The target was mouse C-type lectin domain family 4 member K, also known as langerin.

Target sequence: MAGILEMVARGWKYFSGNFYYFSRTPKTWYSAEQFCISRKAHLTSVSSESEQKFLYKAADGIPHWIGLTKAGSEGDWYWVDQTSFNKEQSRRFWIPGEPNNAGNNEHCANIRVSALKSWNDGPCDNTFLFICKRPYVQTTEGTWSHPQFEK

Starting binder, a 73-residue minibinder: SREMRRRIRKDVRIMRKFTLDQLYNLLRILKALIANGAPGQEMIKQLKRELKKLLREHEREYRRNGGRDPNAQ

A model of the two together, with the target as the first chain:
Amino acid sequence: MAGILEMVARGWKYFSGNFYYFSRTPKTWYSAEQFCISRKAHLTSVSSESEQKFLYKAADGIPHWIGLTKAGSEGDWYWVDQTSFNKEQSRRFWIPGEPNNAGNNEHCANIRVSALKSWNDGPCDNTFLFICKRPYVQTTEGTWSHPQFEK
Amino acid sequence: SREMRRRIRKDVRIMRKFTLDQLYNLLRILKALIANGAPGQEMIKQLKRELKKLLREHEREYRRNGGRDPNAQ
Repeated sequence: MAGILEMVARGWKYFSGNFYYFSRTPKTWYSAEQFCISRKAHLTSVSSESEQKFLYKAADGIPHWIGLTKAGSEGDWYWVDQTSFNKEQSRRFWIPGEPNNAGNNEHCANIRVSALKSWNDGPCDNTFLFICKRPYVQTTEGTWSHPQFEK
Repeated sequence: SREMRRRIRKDVRIMRKFTLDQLYNLLRILKALIANGAPGQEMIKQLKRELKKLLREHEREYRRNGGRDPNAQ
């Protein structure tokens, strides 16, 4: 219980088994991920329409980095938290015409608008607000347990 | 038990400093823990009861302050 109160006190929001932090300071994509890691989290993945809706509503039309990135122009998109990326199911979340890889330099994704179709690809060196995600895992004894990243 | 009451009093002291948004966020978490059958149901349900008391107190203060959260920045 103390851990939950601390997360809430630090401004983390809760949705469907995960804590989310919406940053107040913009960072490049990589700097944002390092910040999330320092909080035992990652930039957020999106695994469902309900999660996407929670995220874009909370982002309130201000661009926020998410954990979707690719290695170079020919690489596949993947979630930095290692959640499986389903390209077909994710088509519904891209802004129409995205990803367009403008200038062959747009290898990171952000939630850009407050809508279901809200993802945009952009240069990873741009600075945006960002969203960290940290799973809440409960043991059988009701105590907080550390997520899988403690290996 | 005495340990449970002591723990709840500590948690209530912390929660008194929360904003209305934080209290509603916490309520959502406690409801999810109850629904999922988390161990310690008696303590979680008691804490939810105390949280609802704080929410009623906070709502009264909110109305008295012309719609401002007394714990917000």

The site centred on the target's N-terminal helix (Met1, Ile4, Leu5, Val8 and Ala9), with Trp12, Tyr14, Phe19 and Tyr136 alongside. Three binder helices contributed, the second making most of the contact. All structures and binding outcomes here were computed, not measured.

## Candidate 1

The binder received serine in place of Leu30 (helix 2) and threonine in place of Ile44 (helix 3). Leu30 had packed against target Met1, which Ile44 only grazed. Predicted binding was stronger, and this became the best design so far.

The pose shifted toward the target's C-terminal tail. Ser30 packed against target Trp144 and Thr44 brushed it. Binder Arg7 reached target Thr143, and binder Lys10 hydrogen-bonded to the backbone of target His146 and Pro147. Binder Asn25 lost its hydrogen bonds to target Trp12 and Tyr14. The smaller side chains may together have made room for the tryptophan.

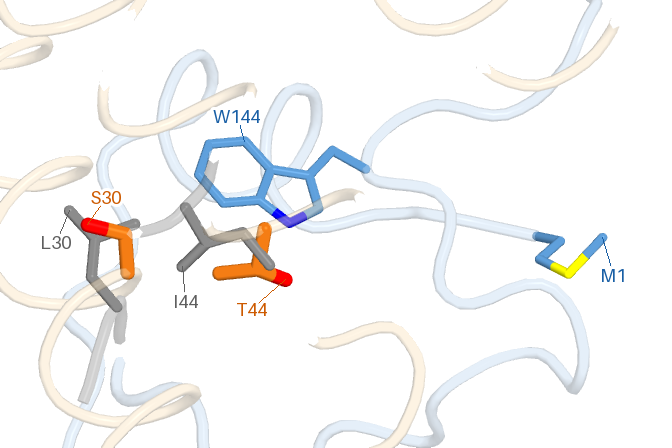
Serine in place of Leu30 and threonine in place of Ile44, with target Met1 and Trp144 (old side chains gray, new orange, target blue). Each close-up shows one of several predicted models, with close polar atoms joined by dashes; the text follows the consensus of the predictions, so the two can differ.

## Candidate 2

Glutamate went in place of Gln22 (helix 2), which lay against target Val8, and tyrosine in place of Glu50 (helix 3), which had no steady contact. The calculation favored the pair, and both were kept.

Glu22 still lay against Val8, and Tyr50 found no steady partner. Target Trp144 gained binder Leu33 and lost binder Met15. These contacts did not clearly explain the gain.

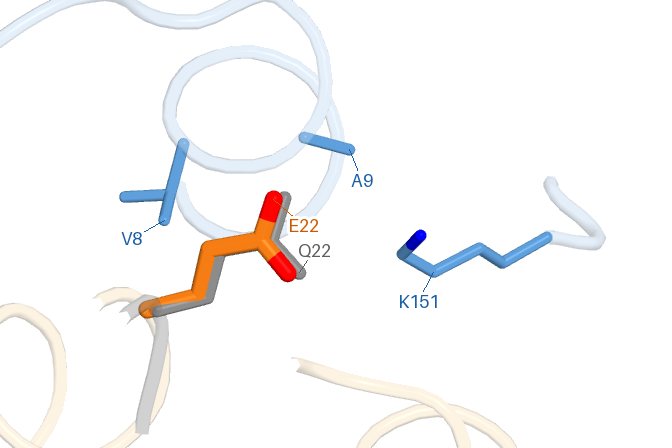
Glutamate in place of Gln22, with target Val8, Ala9 and Lys151.

## Candidate 3

This candidate had valine in place of Leu26 (helix 2) and threonine in place of loop residue Gly40. Leu26 had packed against target Leu5, Val8 and Trp144, while Gly40 skimmed target Glu141 and Gly142. It came out far behind in the prediction and was dropped.

No reliable pose emerged. Valine may have been too short to bridge the target's helix and tail, or threonine may have strained the loop.

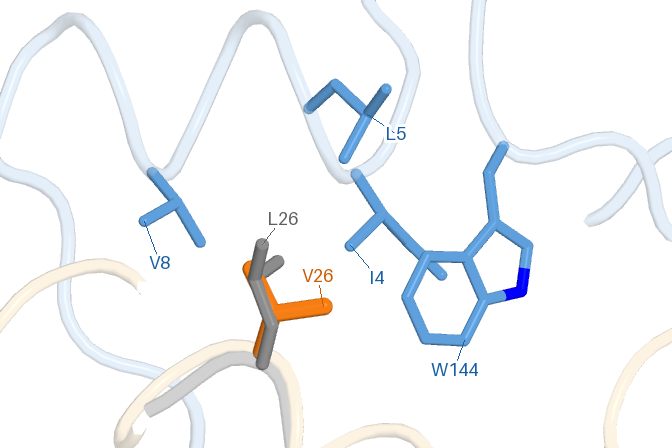
Valine in place of Leu26, overlaid on the earlier pose, with target Ile4, Leu5, Val8 and Trp144.

## Candidate 4

The substitutions were leucine in place of Lys17 (helix 1) and valine in place of Leu47 (helix 3). Lys17 had packed against target Lys151 and hydrogen-bonded to its backbone, and Leu47 had rested on target Trp144. Predicted binding was much weaker, so neither was kept.

The binder's placement became uncertain. Leucine's side chain cannot hydrogen-bond and valine has less reach, so either could have loosened the tail.

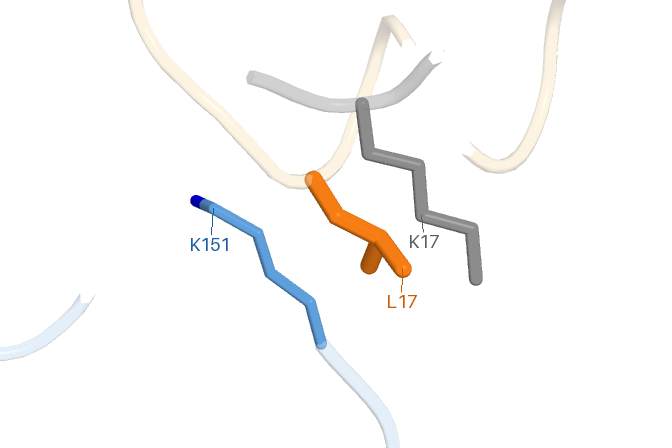
Leucine in place of Lys17, overlaid on the earlier pose, with target Lys151.

## Candidate 5

Two loop positions changed, with leucine in place of Phe18 and glutamate in place of Ala38. Phe18 had covered target Leu5, Val8, Ala9 and Lys151, and Ala38 had grazed target Gln138. The calculation disfavored the pair, which was discarded.

Leu18 retained only Lys151, and Glu38 had no steady contact. Binder Arg7 and Lys10 gained salt bridges to target Glu141 and Glu150, apparently too little to offset the lost helix packing and binder Leu33 leaving target Trp144.

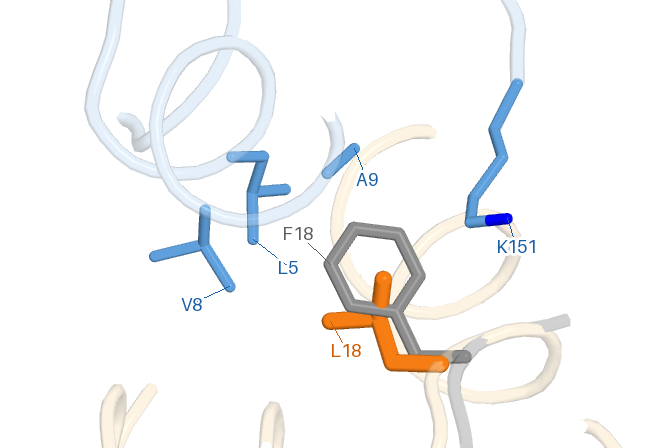
Leucine in place of Phe18, with target Leu5, Val8, Ala9 and Lys151.

## Candidate 6

Helix 2 took threonine in place of Asn25 and isoleucine in place of Arg28. Neither old residue had a steady contact in the best design so far. The candidate came out ahead in the prediction, and both substitutions were carried forward.

Thr25 packed against target Val8, Ile28 lightly touched target Tyr14, and binder Arg7 formed a salt bridge with target Glu141. Less polar side chains plausibly suited this hydrophobic patch, though their separate shares were unknown.

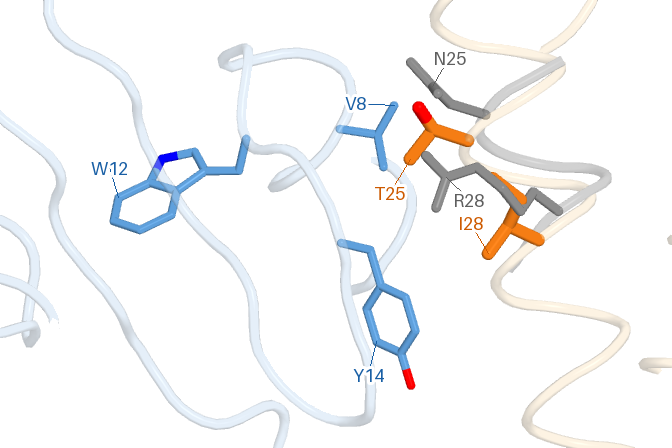
Threonine in place of Asn25 and isoleucine in place of Arg28, with target Val8, Trp12 and Tyr14.

## Candidate 7

Next came phenylalanine in place of Glu22, which touched target Val8, and aspartate in place of Leu47, which touched target Trp144. The pair was predicted to weaken binding greatly and was set aside.

The complex could not be modelled with confidence. A carboxylate against the tryptophan ring was a likely liability, though the bulk of Phe22 may also have mattered.

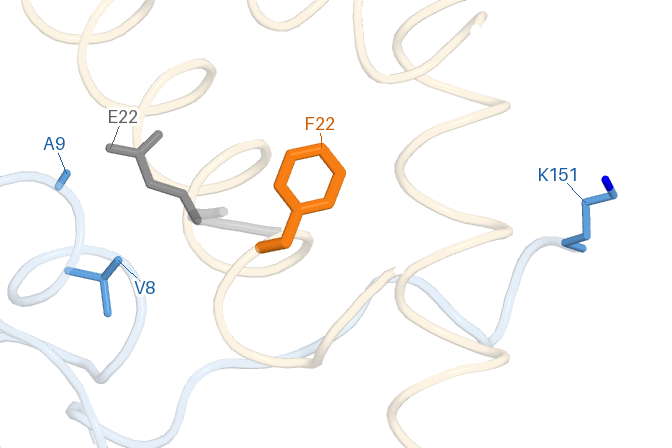
Phenylalanine in place of Glu22, with target Val8, Ala9 and Lys151.

## Candidate 8

This binder carried leucine in place of Lys10 (helix 1) and aspartate in place of Glu22. Lys10 had hydrogen-bonded to the backbone of target His146, Pro147 and Phe149, and Glu22 had met target Val8. The calculation strongly disfavored it, and it was dropped.

There was no dependable pose. Leucine lacks the amino group that probably gathered the tail's carbonyls, and the shorter aspartate may have added to the loss.

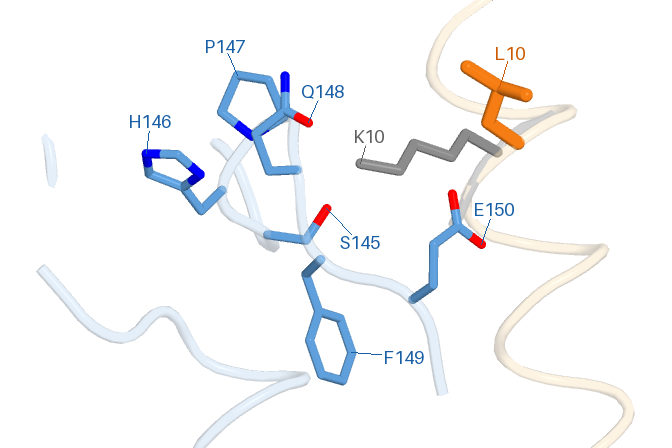
Leucine in place of Lys10, overlaid on the earlier pose, with the target stretch from Ser145 to Glu150.

## Candidate 9

Methionine was put in place of Ile29 (helix 2), and serine in place of Thr44. Ile29 had nestled against target Ile4, Tyr14 and Phe19, while Thr44 brushed target Trp144. Predicted binding was far weaker, and neither stayed.

The pose was unresolved. Flexible methionine may have fitted the hydrophobic patch less snugly than branched isoleucine, but the serine could not be excluded as a cause.

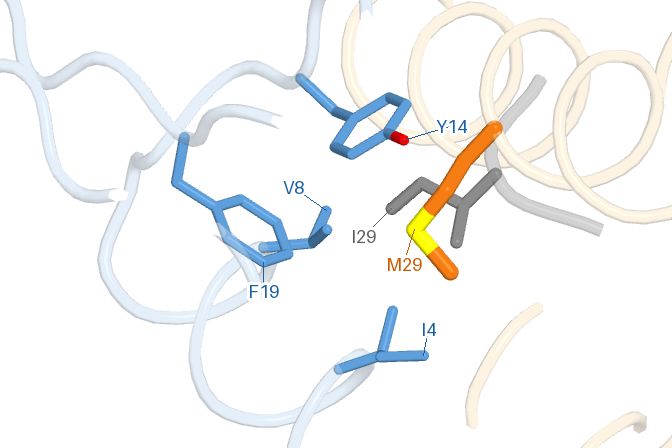
Methionine in place of Ile29, with target Ile4, Val8, Tyr14 and Phe19.

## Candidate 10

Helix 1 received tryptophan in place of Asp11 and aspartate in place of Lys17. Asp11 had touched target Leu5 and hydrogen-bonded to target Ser145, and Lys17 had held target Lys151. The candidate fell far behind in the prediction and was discarded.

No trustworthy placement was found. Tryptophan may have crowded the tail, while aspartate could have repelled the target's terminal carboxylate.

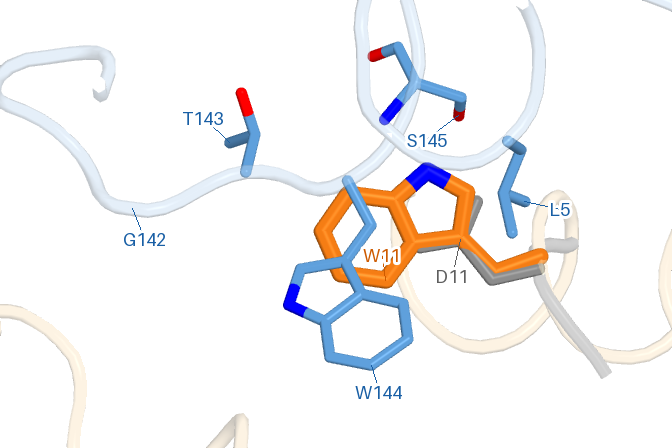
Tryptophan in place of Asp11, overlaid on the earlier pose, with target Leu5, Gly142, Thr143, Trp144 and Ser145.

## Candidate 11

Leucine in place of Phe18 was paired with phenylalanine in place of Leu51 (helix 3). Phe18 had spanned the target's helix and Lys151, and Leu51 had packed against target Trp144. The calculation heavily disfavored the pair, which was not kept.

The binder settled into no clear pose. Lost coverage at position 18 may have combined with crowding around the tryptophan.

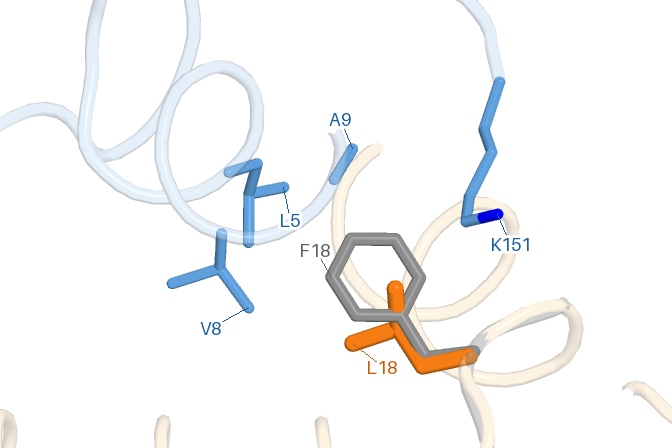
Leucine in place of Phe18, overlaid on the earlier pose, with target Leu5, Val8, Ala9 and Lys151.

## Candidate 12

Here asparagine stood in place of Thr25, which had packed against target Val8, and lysine in place of loop residue Pro39, which had skimmed target Gln138, Thr139, Thr140 and Gly142. Predicted binding was weaker, and both were dropped.

Lys39 hydrogen-bonded through its backbone to Gln138, but Asn25 had no steady contact. Binder Arg7 lost its salt bridge, and binder Ile29 left target Phe19. This was consistent with threonine helping at position 25, although removing proline may also have loosened the loop.

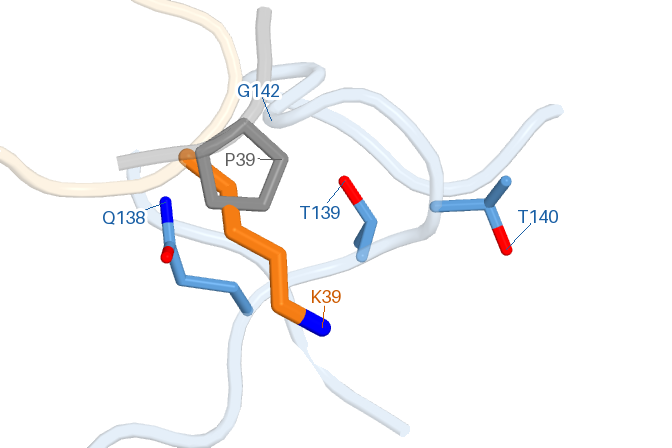
Lysine in place of Pro39, with target Gln138, Thr139, Thr140 and Gly142.

## Candidate 13

The candidate combined tyrosine in place of Met15 (helix 1) with proline in place of Glu22. The old residues had touched target Leu5 and Val8, respectively. The substitutions were predicted to weaken binding sharply and were discarded.

The model gave no secure pose. Proline may have distorted helix 2, or tyrosine may have been too large beside Leu5.

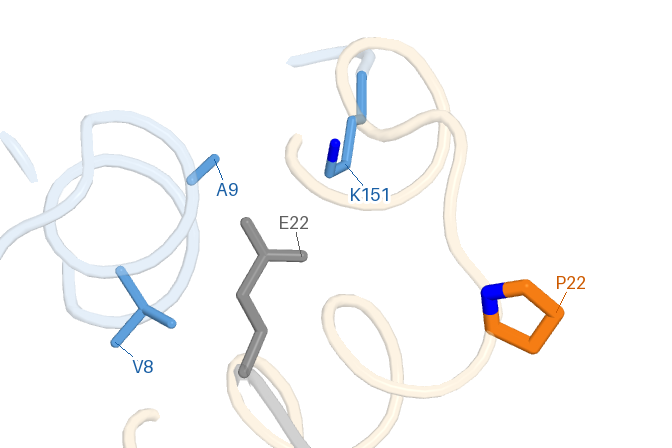
Proline in place of Glu22, overlaid on the earlier pose, with target Val8, Ala9 and Lys151.

## Candidate 14

Two starting residues returned, glutamine in place of Glu22 and isoleucine in place of Thr44. Glu22 had lain against target Val8, and Thr44 had grazed target Trp144. The candidate came out far behind in the prediction and was set aside.

Gln22 kept that packing and added hydrogen bonds to the backbone of target Val8 and Ala9, while Ile44 still grazed Trp144. However, binder Arg7 lost target Glu141 and Thr143, and binder Lys10 lost target His146. The looser hold on the tail seemed to outweigh the new bonds.

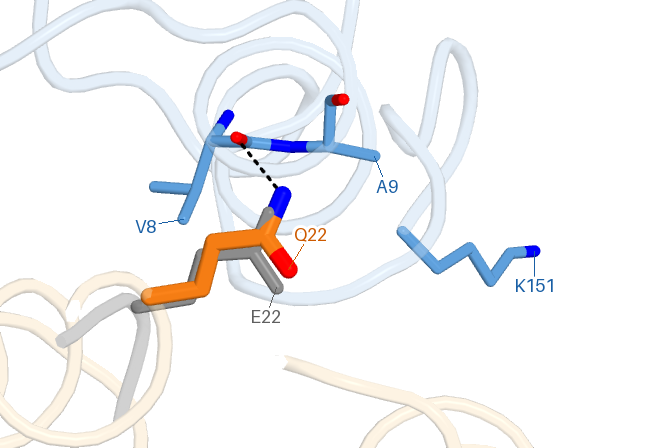
Glutamine in place of Glu22, with target Val8, Ala9 and Lys151.

## Candidate 15

Tyrosine went in place of Leu26 and lysine in place of Leu47. Both leucines had packed against target Trp144, and Leu26 also against target Leu5 and Val8. Predicted binding was much weaker, so neither was retained.

No convincing pose formed. Added bulk or charge probably disrupted the hydrophobic cradle around the tryptophan.

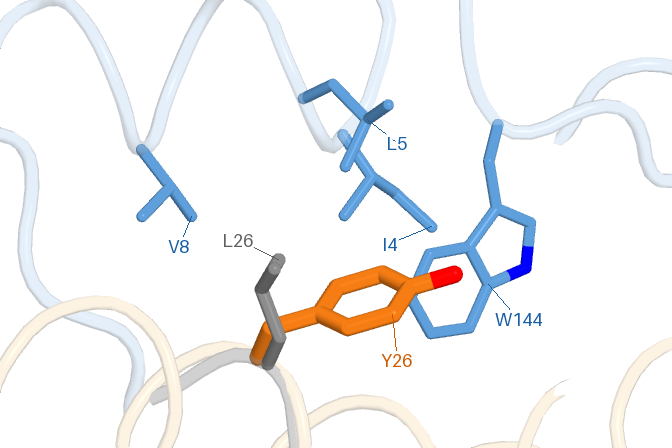
Tyrosine in place of Leu26, overlaid on the earlier pose, with target Ile4, Leu5, Val8 and Trp144.

## Candidate 16

This candidate had glutamine in place of Arg13 (helix 1) and leucine in place of Phe18. Arg13 had formed a salt bridge with target Glu150, and Phe18 had covered target Leu5, Val8, Ala9 and Lys151. The calculation strongly disfavored it, and it was dropped.

Gln13 had no steady contact, and Leu18 kept only Ala9. Binder Thr44 packed against target Trp144, but binder Arg7 lost its salt bridge and binder Lys10 lost target His146 and Pro147. Helix and tail both appeared less firmly held.

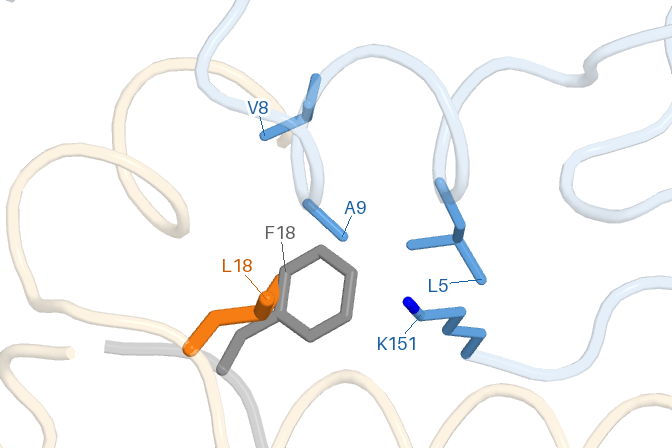
Leucine in place of Phe18, with target Leu5, Val8, Ala9 and Lys151.

## What the target wants

Candidate 6 was the best overall, with a confidently modelled interface and far stronger predicted binding than the start. It carried Glu22, Thr25, Ile28, Ser30, Thr44 and Tyr50.

Final binder: SREMRRRIRKDVRIMRKFTLDELYTLLIISKALIANGAPGQEMTKQLKRYLKKLLREHEREYRRNGGRDPNAQ

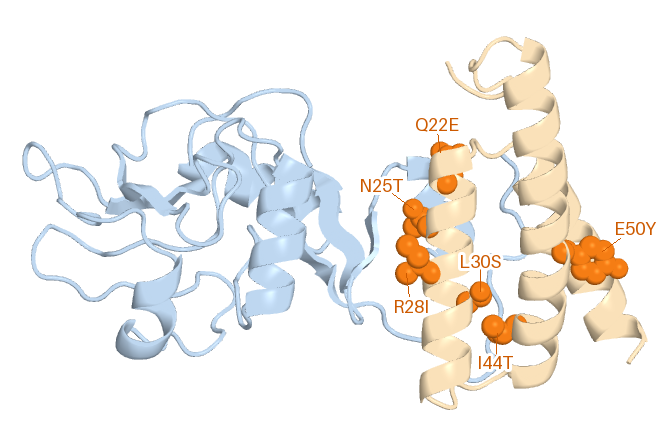
The final complex, with the target pale blue, the binder pale orange and side chains that differ from the start as orange spheres.

The predictions favored holding the target's N-terminal helix and C-terminal tail together. Substitutions always came in pairs, so single-position preferences remain inferences. Target residues Trp144 to Lys151 also match a common purification tag, so those contacts may not apply to the native protein.

On the helix side, the predictions favored hydrophobic packing from binder Ile14, Met15, aromatic Phe18, Leu26 and branched Ile29, with Glu22 and Thr25 against target Val8. Around target Trp144, they favored binder leucines at 26, 33, 47 and 51 and small residues at 30 and 44. Along the tail, they favored binder Arg7 and Arg13 for salt bridges, and Lys10, Asp11 and Lys17 for hydrogen bonds.

The calculation disfavored candidates that shrank Phe18, resized the leucines around the tryptophan, put charge at position 47, or replaced Glu22 or the polar residues holding the tail.